Fitting a helical minibinder to a Solibacillus protein

How do you cover a greasy surface without stranding the charges around it? Our target, a nucleotide modification associated domain-containing protein from Solibacillus, presents helices on which leucine, isoleucine and alanine lie beside aspartate, arginine and lysine. Burying the first group pays, while taking water from the second costs. All the structures here are modeled, so every effect on binding is a prediction rather than a measurement.

Here is the target: MQINPMRIQEQTDDLAQLLAKKNADYGNSFEEQFNEYGLTCVLIRLDDKLRRLKNLNKNEAQVNESIADTLQDIAGYAILASILTENENR

We start from this 93-residue binder: SLREKIRELNREMRELLRRIIRLLEEKEEGDTEEIRRKIEEAAEEFEDVTLAFIEAMREAIENGEDPSDFQEYFQEALFIILLFVFYFQLFLQ

Backbone model:
Amino acid sequence: MQINPMRIQEQTDDLAQLLAKKNADYGNSFEEQFNEYGLTCVLIRLDDKLRRLKNLNKNEAQVNESIADTLQDIAGYAILASILTENENR
Amino acid sequence: SLREKIRELNREMRELLRRIIRLLEEKEEGDTEEIRRKIEEAAEEFEDVTLAFIEAMREAIENGEDPSDFQEYFQEALFIILLFVFYFQLFLQ
């Protein structure tokens, strides 16, 4: 099985490092928008990236790099949103 | 109701993810074009169902419903989306 615990851990570690770097670059901007617009800012961003992914999947002529970037963006928003929604819970 | 729709879409996302994982396991035992096509079809369905979930969540918020009533479904959906990204990246490699 190509999908095993070591492969999963490697991918999540790589993603965590990328997200920490992206969060530092985008910093307070995403959190500020979340504080102002709530879940709507997350939903709009996920919608945009999923629609892009869907289009890229149908058009193989456009490169695996674009698909990988889109997938990483989706994962990034999902993780950041999960953190922010846990912190705001009452 | 919109709450029931959100719950059902969440369940569909989870089931499609499980199907994708099972197909990836089958692919490891015998990589065929039929299995690859089934994975691509399931991924497309997952994307469609996830978009429908997002739209239902937006509709609930626009209707003035309390977001805390959907928090658990949203948290589960985020986790499912993250796993989908992980497994689909492995498929494309």

Each round mutates the running best and is compared with it, and only gains carry forward. Residues belong to the binder unless I assign them to the target.

We begin with E44D/L51F, and computed binding goes down. On helix 2, the shorter acid at 44 moves its salt bridge from target K58 to K54. L51 lies against target D47, L50 and R51, whereas phenylalanine loses the leucine, the only hydrophobic partner among them. Either change could be responsible.

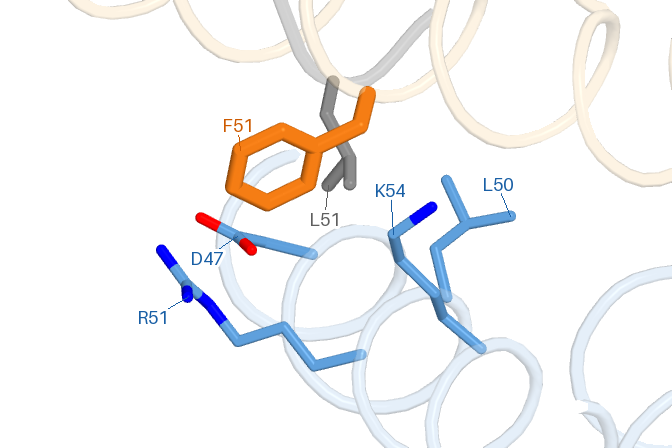
L51F beside target D47, L50, R51 and K54, with the old side chain gray, the new one orange and target residues blue. These views use one predicted model apiece and draw its polar contacts as dashes; only those that persist from model to model count as bonds in the text.

Round two, L51I/F86K, is predicted to be harmless. Isoleucine keeps target L50 and R51 but lets go of target D47. On helix 3, lysine rests against target Q11 as phenylalanine did, which suggests that this contact does not need a ring.

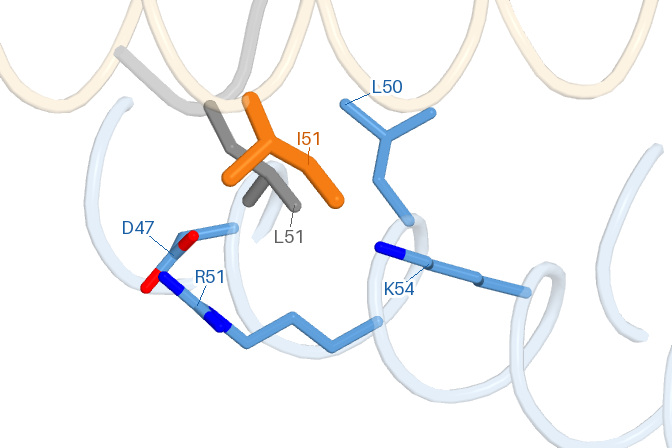
L51I with target D47, L50, R51 and K54.

With F74Q/L92V, computed binding drops sharply, and the binder sits differently. On helix 3, F74 nestles among target L39, V42 and L43; glutamine keeps only the first and hydrogen-bonds to target T40. Position 92 trades target I67 for N57 and V63. Disturbing hydrophobic contacts at both ends of the helix plausibly unseats it.

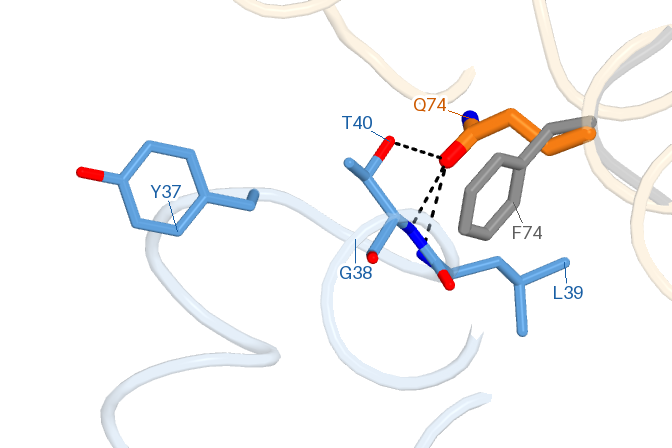
F74Q near target Y37, G38, L39 and T40, with the old binder laid onto the new pose.

Next, I54V/Q75Y is predicted to weaken binding. Valine, a carbon smaller, holds target L43 and D47 but no longer reaches L46. Tyrosine replaces glutamine's hydrogen bonds to target S82 and T85 with packing against target T85 and a bond to target N89. Both the lost packing and the rearranged bonds may contribute.

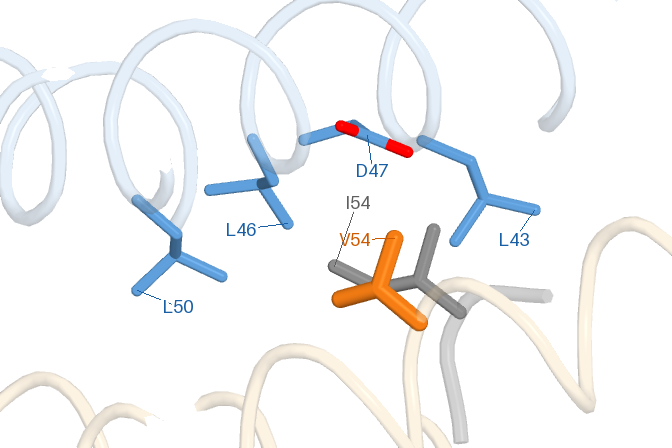
I54V with target L43, L46, D47 and L50.

Round five, L51F/Y87F, is predicted to be very harmful. Beforehand, L51 meets target D47, L50 and R51, and Y87 touches target I3. The mutant cannot be placed reliably on the target, so we have no new contacts to explain the loss.

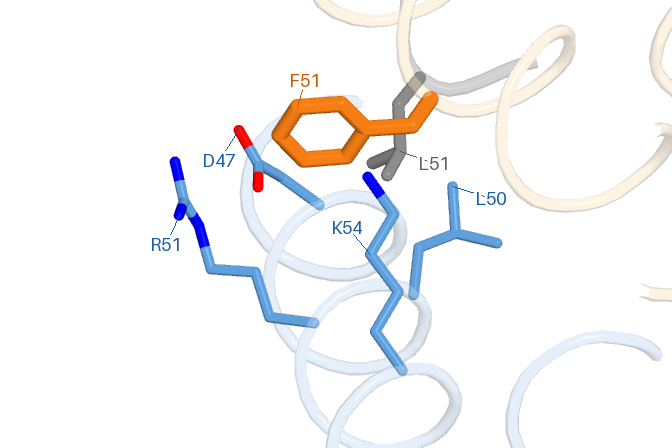
L51F and target D47, L50, R51 and K54.

L82V on its own leaves computed binding about level. In the middle of helix 3, leucine spans target A75 and I79, while valine reaches only the latter. The alanine contact appears dispensable. We continue from the starting design.

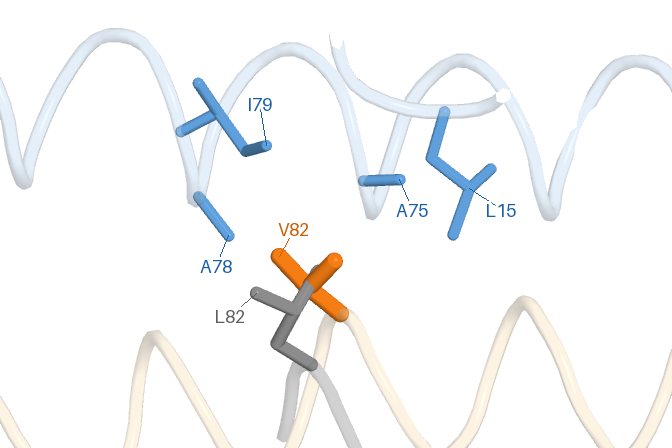
L82V with target L15, A75, A78 and I79.

Now take F86I: computed binding goes up. Isoleucine keeps the ring's contact with target Q11 and adds target L15, while binder L90 also settles against that glutamine. A compact, branched side chain may let the helices fit better, even though Q75 loses its bond to target S82 and F88 leaves target N57. This becomes the running best.

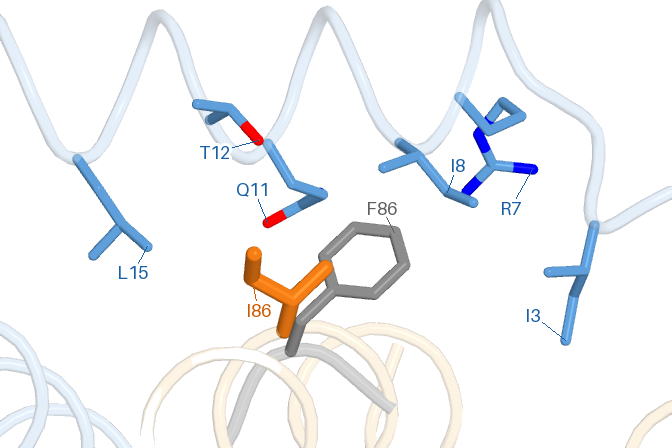
F86I among target I3, R7, I8, Q11, T12 and L15.

In round eight, L51F/R58S is predicted to weaken binding greatly. Phenylalanine retains only target R51 of leucine's partners, and serine hardly reaches target L43, where arginine's long chain had rested. Every design with L51F has now lost ground, which casts suspicion on the ring, although it always came with another mutation.

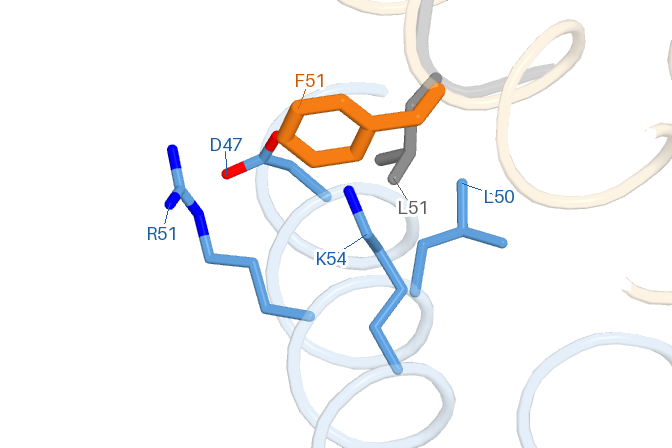
L51F alongside target D47, L50, R51 and K54.

R58Q/I81Q sends computed binding far down. Glutamine at 58 still contacts target L43. Position 81 goes from grazing target L46 and I74 to grazing target L50 and I74, and I86 loses target Q11. These contacts hardly explain so large a fall; one possibility is the cost of placing a polar amide in greasy surroundings.

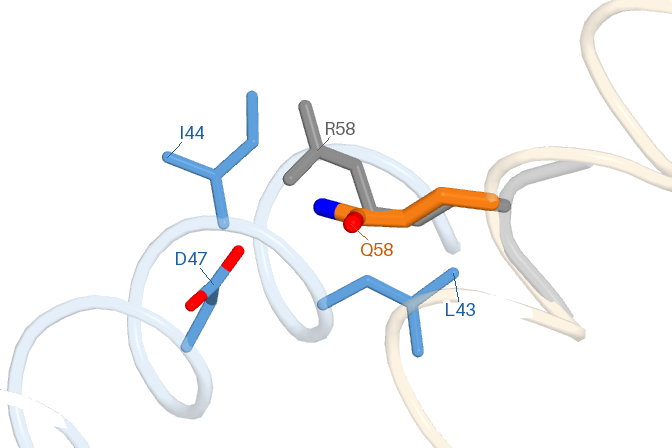
R58Q with target L43, I44 and D47.

Round ten, E47I/Q89L, is predicted to strengthen binding. At 47, isoleucine gives up a hydrogen bond to target N57, keeps target L53 and K54, and adds target L50. At 89, leucine keeps target L71 and extends to target Q11 and A68. Both put hydrocarbon where a polar group lay beside target leucines, a likely benefit, though we cannot divide the credit. The pair joins F86I in the running best.

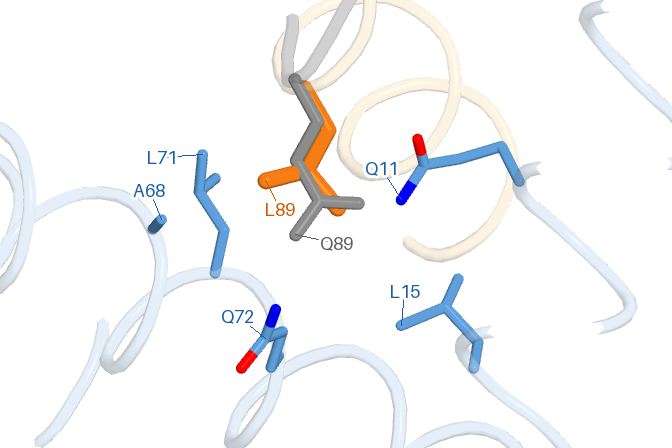
Q89L among target Q11, L15, A68, L71 and Q72.

Moving to helix 1, E28A is predicted to be harmless. Alanine still touches target Q2 but cannot make glutamate's hydrogen bond to the backbone of target I3. Near the end of a chain, where water competes, such a bond may be worth little.

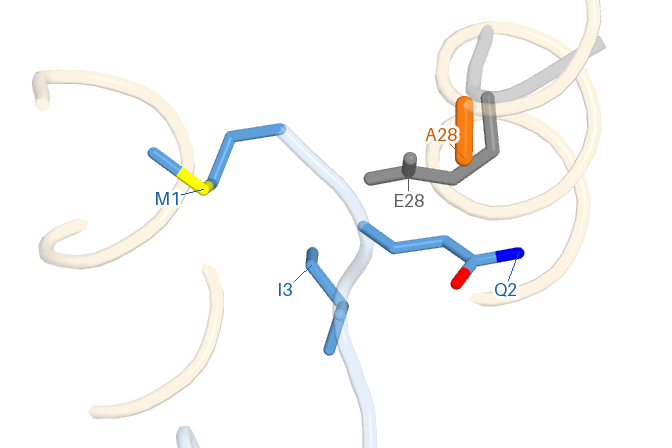
E28A with target M1, Q2 and I3.

With L24N/E28D, computed binding barely moves. L24 had touched target I3, and E28 target Q2 and I3; neither replacement holds a lasting contact. Their grip on the target's N-terminal loop seems to contribute little.

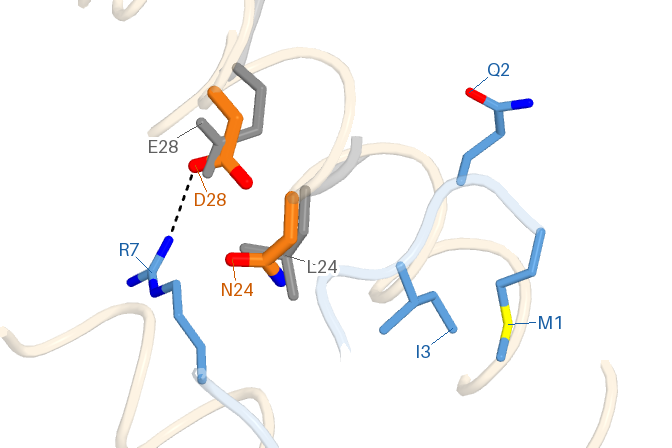
L24N and E28D near target M1, Q2, I3 and R7.

K27Y/I86V makes no appreciable difference to computed binding. Neither side chain at 27 engages the target steadily. Valine at 86 keeps target Q11 and picks up T12, consistent with this spot accepting either branched residue.

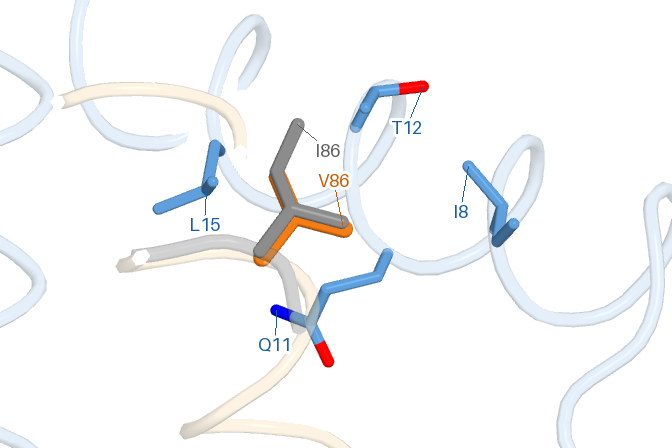
I86V with target I8, Q11, T12 and L15.

Round fourteen, Q71H, is predicted to be neutral. Near the start of helix 3, a hydrogen bond to target N89 gives way to packing against target T85, apparently an even trade.

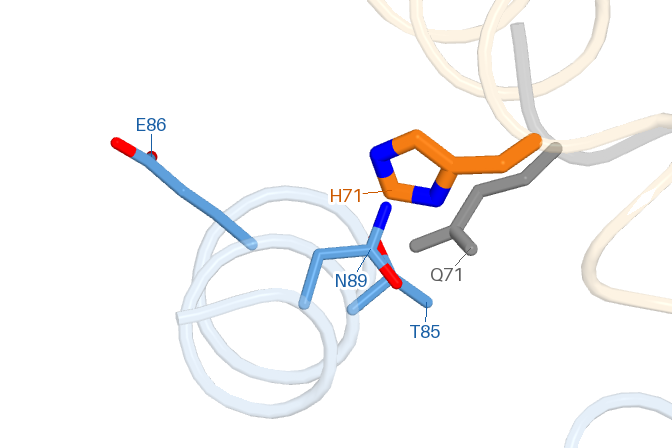
Q71H with target T85, E86 and N89.

After K27A/E40I, computed binding stays about the same. Position 27 again has no stable partner. On helix 2, E40 only brushes target N57, while I40 forms a backbone hydrogen bond with it. That bond does not use isoleucine's side chain, and it brings no evident gain.

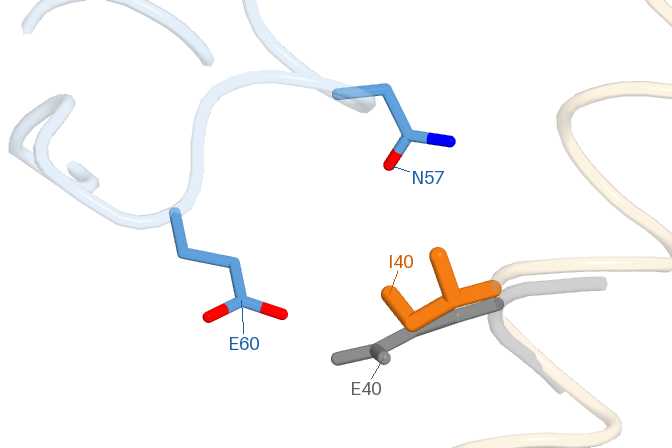
E40I near target N57 and E60.

Round sixteen, E40H/L82V, is predicted to be helpful. Where glutamate skimmed target N57, histidine makes the backbone bond, adds another hydrogen bond and packs against it. Valine again drops target A75 and keeps I79. Since L82V alone was neutral in an earlier background, histidine's polar ring is the likelier contributor, but it is never tested alone, and helix 1 also gains contacts, including a salt bridge from E28 to target R7. Both mutations enter the running best.

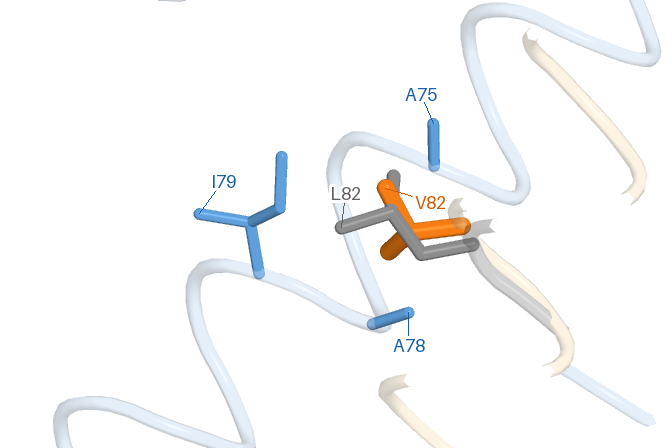
L82V with target A75, A78 and I79.

E25K/Q71H leaves computed binding essentially unchanged. Lysine abandons glutamate's contacts with target M1, Q2 and I3. Histidine exchanges a bond to the backbone of target T85 for one to target E86, while still touching target N89. These edges of the interface seem able to rearrange at little cost.

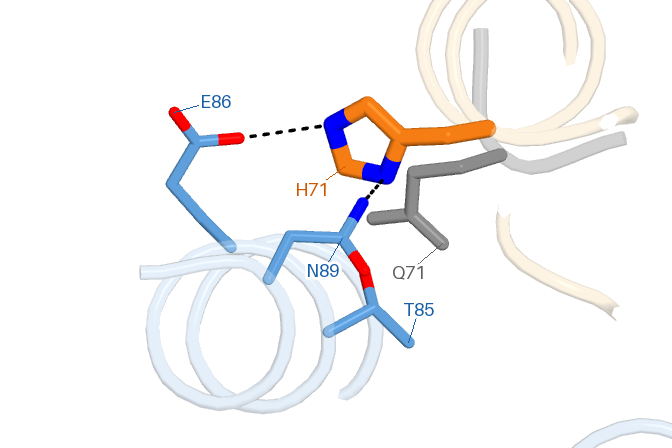
Q71H beside target T85, E86 and N89.

The best design overall is therefore the one from round sixteen, carrying E40H/E47I/L82V/F86I/Q89L, with computed binding far above that of the start.

Its sequence is: SLREKIRELNREMRELLRRIIRLLEEKEEGDTEEIRRKIHEAAEEFIDVTLAFIEAMREAIENGEDPSDFQEYFQEALFIIVLFVIYFLLFLQ

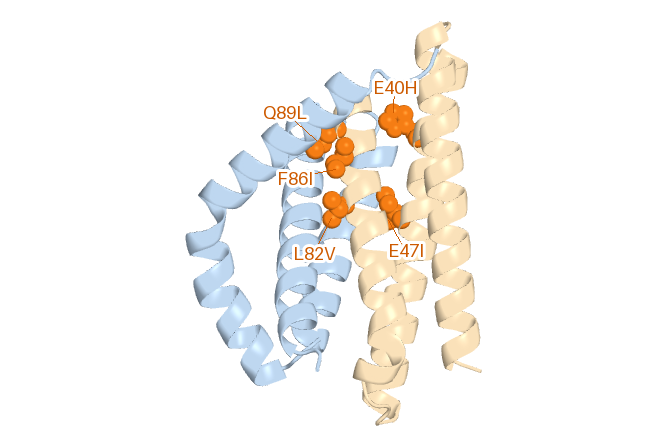
The final complex, with the target pale blue, the binder pale orange and side chains that differ from the start as orange spheres.

So what does this target want? The predictions favor a hydrophobic face built from helices 2 and 3. I47, L51 and I54 follow the target helix from L43 to K54, F74 covers target L39, V42 and L43, and L78, V82, V85 and L89 follow the target from A68 to S82. At 86, a branched aliphatic residue suits the patch around target Q11. Around this face, the favored design keeps polar groups that have partners: H40 with target N57, E44 and D48 with target K58 and K54, and Q75 with target S82 and T85. Position 71 and the tested sites on helix 1 look permissive.

The predictions argue against a ring at 51, glutamine at 74 or 81, tyrosine at 75, and shorter side chains at 54 or 58, although each warning comes from paired mutations. They favor hydrocarbon shaped to fit the target's leucines, with polar groups kept where they can find a partner or stay in water.